Student: What chemical problem does this site on ribosomal-protein-alanine N-acetyltransferase pose? Here are the sequences.

Target: MSRCHGNDAKIREASVNDIDEVYLIERLSFHEQEVYPKDLLKFYLSIAPKTFLVAEVGGKIVGYVIAVIRRGYIGHIVSIAVNPSFRGKGFGKLLMIKIEETLKILGCAVLRLEVKKTNIVARNLYLKIGFVEAYEVPNYYFNGCDAIVMFKLLPECRQTLV

Starting binder: MSEEEEEELEIEQDPAFEPLVMAIMRLGISEEEAKAGARAFIKVLRDEFGPEISGDALIRAFRQYAEENPEAAREVLERFRRIAEREAAQ

This is the structural model for those sequences.
Amino acid sequence: MSRCHGNDAKIREASVNDIDEVYLIERLSFHEQEVYPKDLLKFYLSIAPKTFLVAEVGGKIVGYVIAVIRRGYIGHIVSIAVNPSFRGKGFGKLLMIKIEETLKILGCAVLRLEVKKTNIVARNLYLKIGFVEAYEVPNYYFNGCDAIVMFKLLPECRQTLV
Amino acid sequence: MSEEEEEELEIEQDPAFEPLVMAIMRLGISEEEAKAGARAFIKVLRDEFGPEISGDALIRAFRQYAEENPEAAREVLERFRRIAEREAAQ
């Protein structure tokens, strides 16, 4: 049985040297008024270094996820994107799985995110991995697009059998 | 009446309270422990999401978890109880 060349990405913590590539992916992924400027990306790296992850393929950053921990137990995913040229290969799901594992280890009991109501692909992915749609926020995004707030309950991280 | 007692009474008025108690009891948990679990569950999630999250979304999140993995549902409740207790002790 031959093995398909598939996802060979490495998920790791971001460093300052990754910021330019993350910023490029932000610009390719979001409306210009919603793009996080480099200073904000550096700020997130400084306050949340363990939960700013990148996906790397052959030395190239192909995606990222940024989360912050609030009140010690809320893991809030504030940004996630995959380079458009690398979409459809499972990197978004991989980033979500890895940030969830990381936030679980760090003691989070709840994941939270916002997603554009019109982003059906992302909403379906989040539903499939166990998120629940909580409520809508009108006019959350720049052009007046509504957000869906979604959340997922996390079990306590244990060193037990899978 | 202490602030904790007032908060517990307010949580028990939440539309999700009684349905959550019933869902927790289906896991084999006593009514008194199910009430404590439901209070903690509602407190933790309402503290984060405010009044905008519906009781139905709270119930659906718990039931989805309980149906797929009942033992994990018990662990989530125990964890939420510890979170709520720590916040009350602050």
């Amino acid at each position: 049985m031959s093995r398909c060349h598939g996802n060979d990405a490495k998920i790791r913590e971001a460093s300052v040297n990754d910021i330019d590539e993350v910023y490029l992916i932000e610009r390719l992924s979001f409306h210009e008024q919603e793009v996080y400027p480099k200073d904000l990306l550096k700020f997130y790296l400084s306050i949340a270094p363990k939960t700013f992850l990148v996906a790397e393929v052959g030395g190239k950053i192909v995606g990222y996820v940024i989360a912050v921990i609030r009140r010690g137990y809320i893991g809030h995913i504030v940004s996630i994107a995959v380079n458009p040229s690398f979409r459809g290969k499972g990197f978004g799901k991989l980033l979500m799985i890895k940030i969830e594992e990381t936030l679980k280890i760090l003691g989070c009991a709840v994941l939270r995110l916002e997603v554009k109501k019109t982003n059906i692909v992302a909403r379906n992915l989040y539903l499939k991995i166990g998120f629940v749609e909580a409520y809508e926020v009108p006019n959350y995004y720049f052009n007046g697009c509504d957000a869906i707030v979604m959340f997922k309950l996390l079990p306590e991280c244990r060193q037990t059998l899978v | 009446m202490s602030e904790e007692e007032e908060e517990e009474l307010e949580i028990e008025q939440d539309p999700a309270f009684e349905p959550l108690v019933m869902a927790i009891m289906r896991l084999g948990i006593s009514e008194e422990e199910a009430k404590a679990g439901a209070r903690a569950f509602i407190k933790v999630l309402r503290d984060e999401f405010g009044p905008e999250i519906s009781g139905d979304a709270l119930i659906r999140a718990f039931r989805q978890y309980a149906e797929e993995n009942p033992e994990a549902a018990r662990e989530v409740l125990e964890r939420f109880r510890r979170i709520a207790e720590r916040e009350a002790a602050q």

Tutor: A helical binder has to cover hydrophobic strand residues, including the target's Val110, Phe151 and Leu153, while accommodating arginines and exposed loop backbone around them. All structures and binding effects here are computed predictions, not measurements.

Student: Do E52Q and R79Q together make this a weaker binder?

Tutor: Not weaker; it is predicted to be stronger, and becomes the running best. Binder residue 52 still rests on the target's Tyr135. Arg79 hydrogen-bonded to several target backbone groups, whereas Gln79 keeps only Leu154, but the binder's Ala72 and Val76 now meet Pro155. The shorter side chain may let that helix settle, though neither replacement is tested alone.

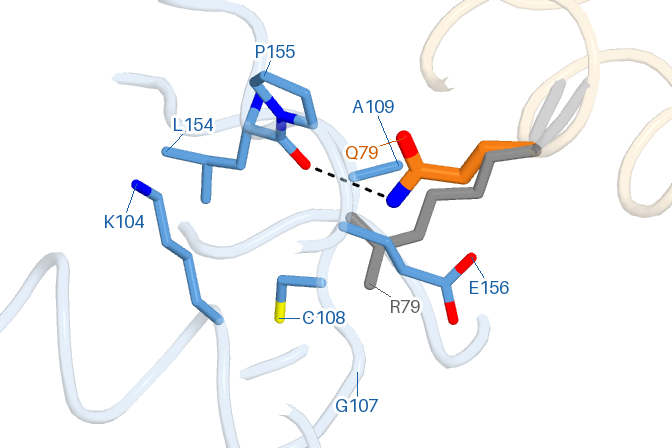
R79Q beside target Cys108, Leu154 and Pro155, with the old side chain gray, the new orange and target residues blue. Only one of the repeated predictions is pictured each time, with dashes for its possible hydrogen bonds; the text counts only contacts that most of the models share.

Student: Can F49L with A57V be regarded as beneficial?

Tutor: No, the prediction is strongly detrimental. The binder's Phe49 spans target Val110, Arg112, Tyr135, Val149 and Phe151. Leucine packs only against Phe151, although it adds a backbone hydrogen bond to Tyr135. Val57 also reaches Phe151, but probably cannot make up for the broad ring.

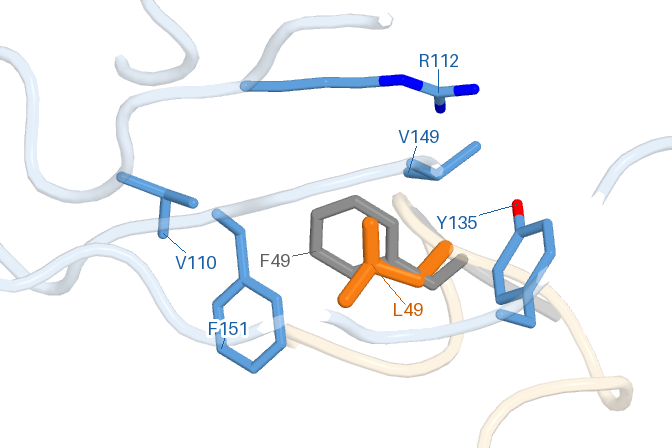
F49L among target Val110, Arg112, Tyr135, Val149 and Phe151.

Student: E48D, E75Q and R82L: good idea or bad?

Tutor: Bad; computed binding drops sharply. The binder's Glu48 pairs with target Arg70 and Arg112, while the shorter aspartate turns to Arg71 and Tyr73. Leu82 gives up the salt bridge to target Glu156, and position 75 remains marginal. Either lost pairing could matter.

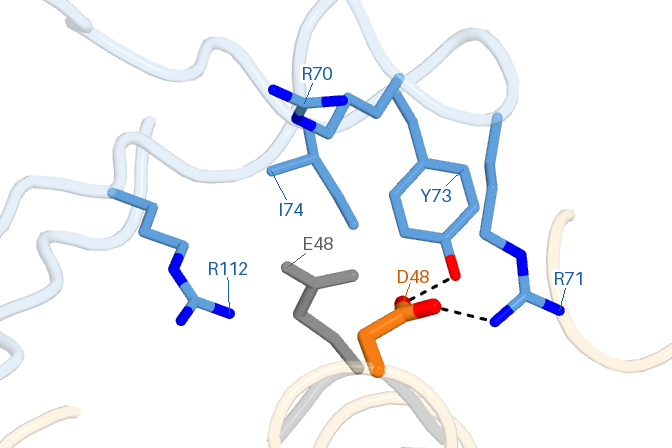
E48D with target Arg70, Arg71, Tyr73 and Arg112.

Student: Does binding get worse or better with I53M and F62M?

Tutor: Much worse, the prediction says. Binder Met53 touches target Ala134 and Phe151 just as isoleucine does, and position 62 loses only a glancing contact with Leu153. The contacts don't explain so large a drop.

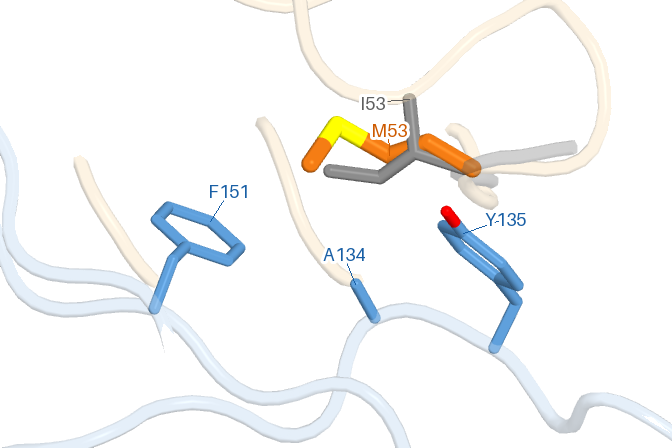
I53M beside target Ala134, Tyr135 and Phe151.

Student: Would the L45Y, E71D mutant bind better or worse than the running best?

Tutor: Far worse in the model, with no reliable placement on the target. The binder's Leu45 sits against target Phe151 and Leu153, where a bulky, polar-tipped tyrosine may not fit. Binder Glu71 has no lasting contact to lose.

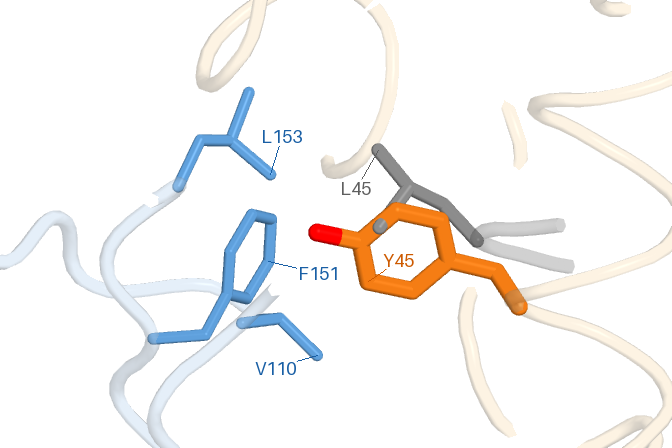
L45Y with target Val110, Phe151 and Leu153.

Student: Could A57Y and Q79L cost the binder some grip?

Tutor: Yes, the predicted grip loosens greatly, and the pose becomes uncertain. Leucine's side chain cannot reproduce binder Gln79's hydrogen bond to target Leu154. Tyrosine might also crowd the space where binder Ala57 skims Phe151.

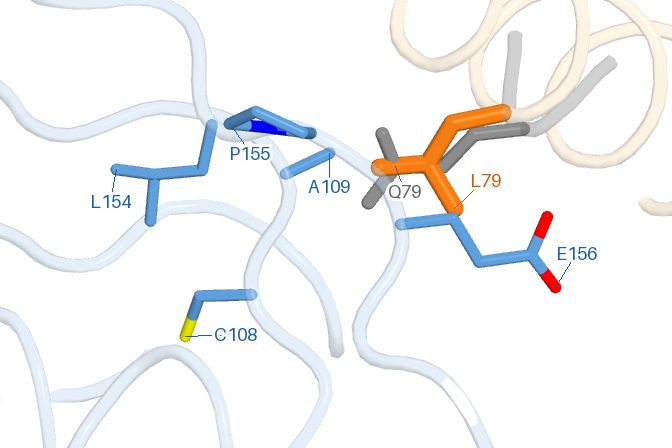
Q79L near target Leu154, Pro155 and Glu156.

Student: Do D47E, I53V and Q79R weaken the binder?

Tutor: Yes, it is predicted to be weaker. Binder residue 47 trades a backbone hydrogen bond with target Arg71 for simple packing, and the smaller Val53 no longer reaches Phe151. Arg79 regains several backbone hydrogen bonds, yet binder Ala72 leaves Pro155. More hydrogen bonds need not mean a better design.

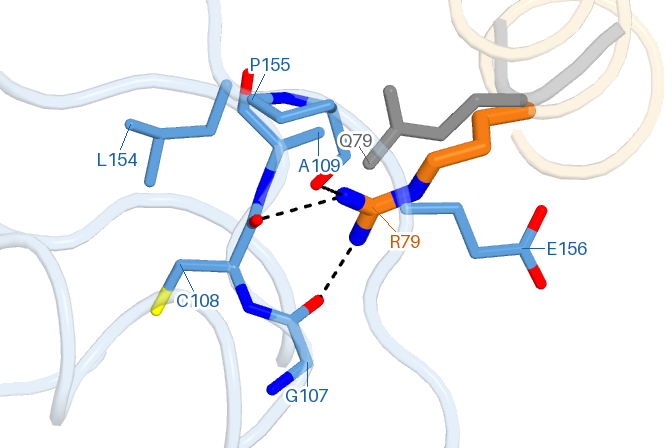
Q79R with target Gly107, Cys108, Pro155 and Glu156.

Student: Are Q79S and F80Y beneficial?

Tutor: No, they are computed to be very detrimental. Binder Ser79 loses the bond to target Leu154. Phe80 lies on target Val110 and Leu153, whereas Tyr80 shifts to Ala109 and hydrogen-bonds to its backbone. The binder's Leu45, Ala72 and Val76 lose contacts too, suggesting that the hydrophobic face is disturbed.

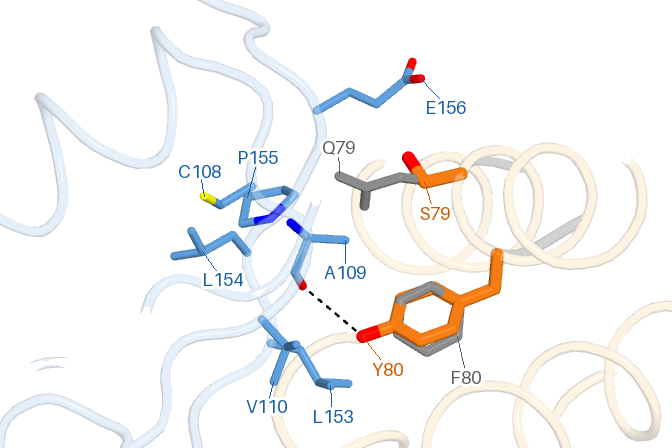
F80Y and Q79S near target Ala109, Val110, Leu153 and Leu154.

Student: Is combining Q52I, I53D and E75Y a good idea?

Tutor: A bad one; predicted affinity falls steeply, with no dependable pose. Putting a charge where binder Ile53 covers target Ala134 and Phe151 is a plausible cause. However, Gln52 against target Tyr135 and Glu75 near Pro155 change as well.

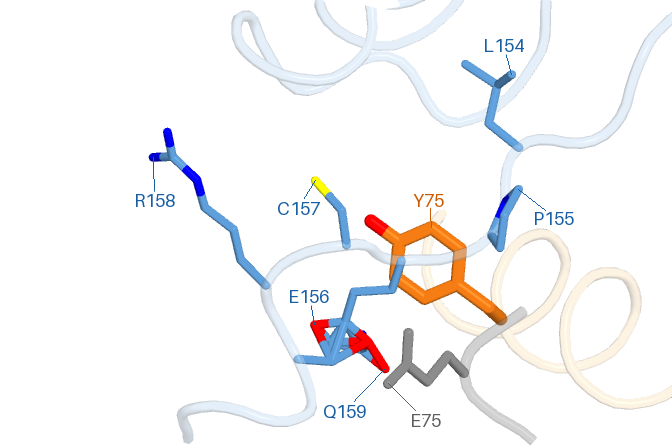
E75Y beside target Pro155, Glu156, Cys157 and Arg158.

Student: Worse or better with L45A, A57S and V76I?

Tutor: Most likely far worse, and the model cannot settle on a placement. Alanine would leave a gap where binder Leu45 meets target Phe151 and Leu153. Ser57 adds polarity near Phe151, and Ile76 adds bulk against Leu153 and Pro155, so the blame may be shared.

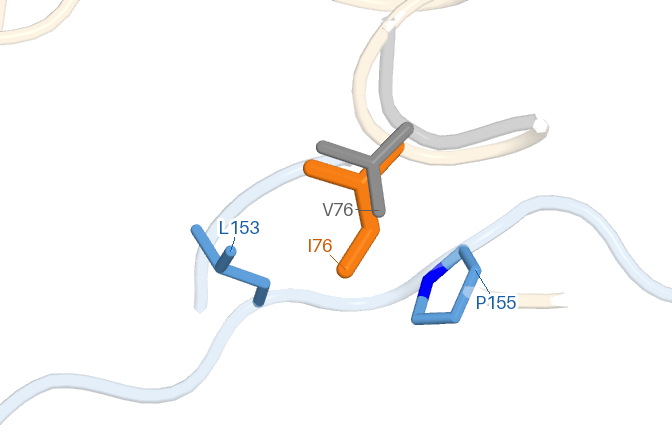
V76I laid onto the earlier design's pose, beside target Leu153 and Pro155.

Student: How would Q64K with Q79R compare with the running best?

Tutor: Worse, by prediction. Binder Gln64 hydrogen-bonds to the backbone of target Gly130, which lysine merely touches. Arg79 bonds to Gly107 and Cys108 in place of Leu154. Both mutants that restore this arginine fall behind, though each carries other replacements.

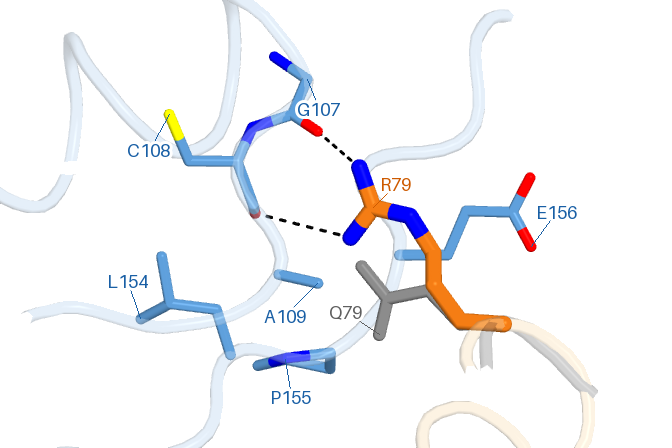
Q79R near target Gly107, Cys108, Ala109 and Glu156.

Student: Could D47Y and E48Q loosen the grip?

Tutor: Yes, severely in the prediction, leaving no trustworthy pose. The binder loses two negative charges beside the target's arginines: Asp47 by Arg71, and Glu48 between Arg70 and Arg112. Glutamine keeps glutamate's length but cannot form salt bridges, which suggests that charge matters here.

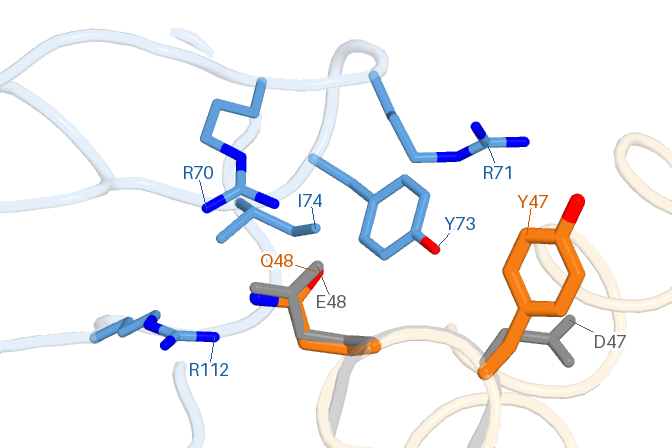
E48Q and D47Y with target Arg70, Arg71 and Arg112.

Student: Do Q52R, I59V and Y65R make a weaker binder?

Tutor: Not weaker, just about equivalent in the model, so the running best stays. Binder Arg52 keeps target Tyr135 and adds a hydrogen bond to the Glu136 backbone. Arg65 keeps Pro155 but gives up tyrosine's contacts with Leu153 and approaches the positive Lys152. Position 59 stays off the interface. Gains and losses may cancel.

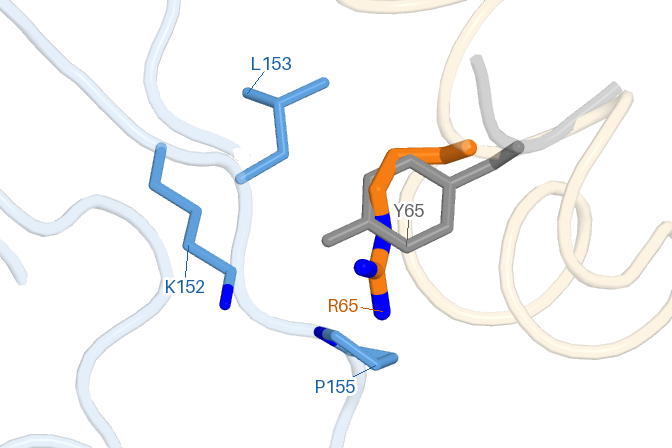
Y65R with target Lys152, Leu153 and Pro155.

Student: Can F41Y, Y65Q and E78R be regarded as beneficial?

Tutor: Yes, they are predicted to help, and all three enter the running best. Binder Tyr41 rests on target Leu153 as phenylalanine did. Gln65 keeps only Pro155, and Arg78, replacing a glutamate with no steady contact, sits near the like-charged Arg158. Binder Phe80 gains Ala109, while Leu45 loses Leu153. These contacts offer no clear explanation for the gain.

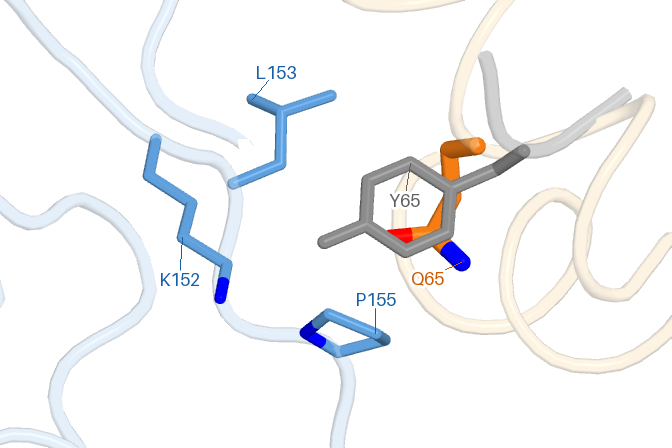
Y65Q beside target Lys152, Leu153 and Pro155.

Student: R60N with Q79A: good idea or bad?

Tutor: Bad; modelled binding drops. Binder Arg60 hydrogen-bonds to the backbone of target Glu133, which asparagine doesn't reach. Ala79 loses glutamine's bond to Leu154 and its packing on Ala109 and Pro155. Shortening either side chain could be responsible.

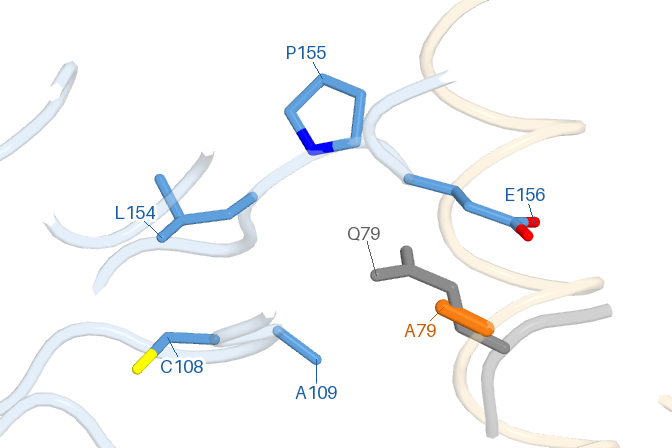
Q79A near target Ala109, Leu154, Pro155 and Glu156.

Student: Which design comes out best overall?

Tutor: The one carrying E52Q, R79Q, F41Y, Y65Q and E78R. It is predicted to bind far better than the start, with a confidently modelled interface.

Final binder: MSEEEEEELEIEQDPAFEPLVMAIMRLGISEEEAKAGARAYIKVLRDEFGPQISGDALIRAFRQQAEENPEAAREVLRQFRRIAEREAAQ

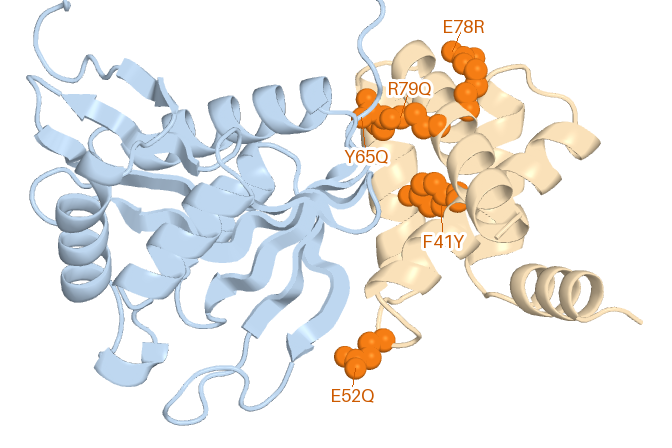
The final complex, with the target pale blue, the binder pale orange and side chains that differ from the start as orange spheres.

Student: So what does this target want from a binder?

Tutor: The predictions favor a closely fitted hydrophobic centre: binder Leu45, Phe49, Ile53, Val76 and Phe80 over the target surface around Val110, Phe151 and Leu153, with a small alanine at 57. At the rim, they favor binder Glu48, with the length and charge to pair with target Arg70 and Arg112, and Arg82 opposite Glu156. The binder's Arg60, Gln64 and Gln79 supply hydrogen bonds to exposed target backbone, while positions 52 and 65 look more tolerant.

Because replacements come in groups, each preference is an inference. With that caution, the predictions argue against resizing the central hydrophobic side chains or making them polar, shortening or neutralizing Glu48, and replacing Gln79 with arginine, leucine or a small residue.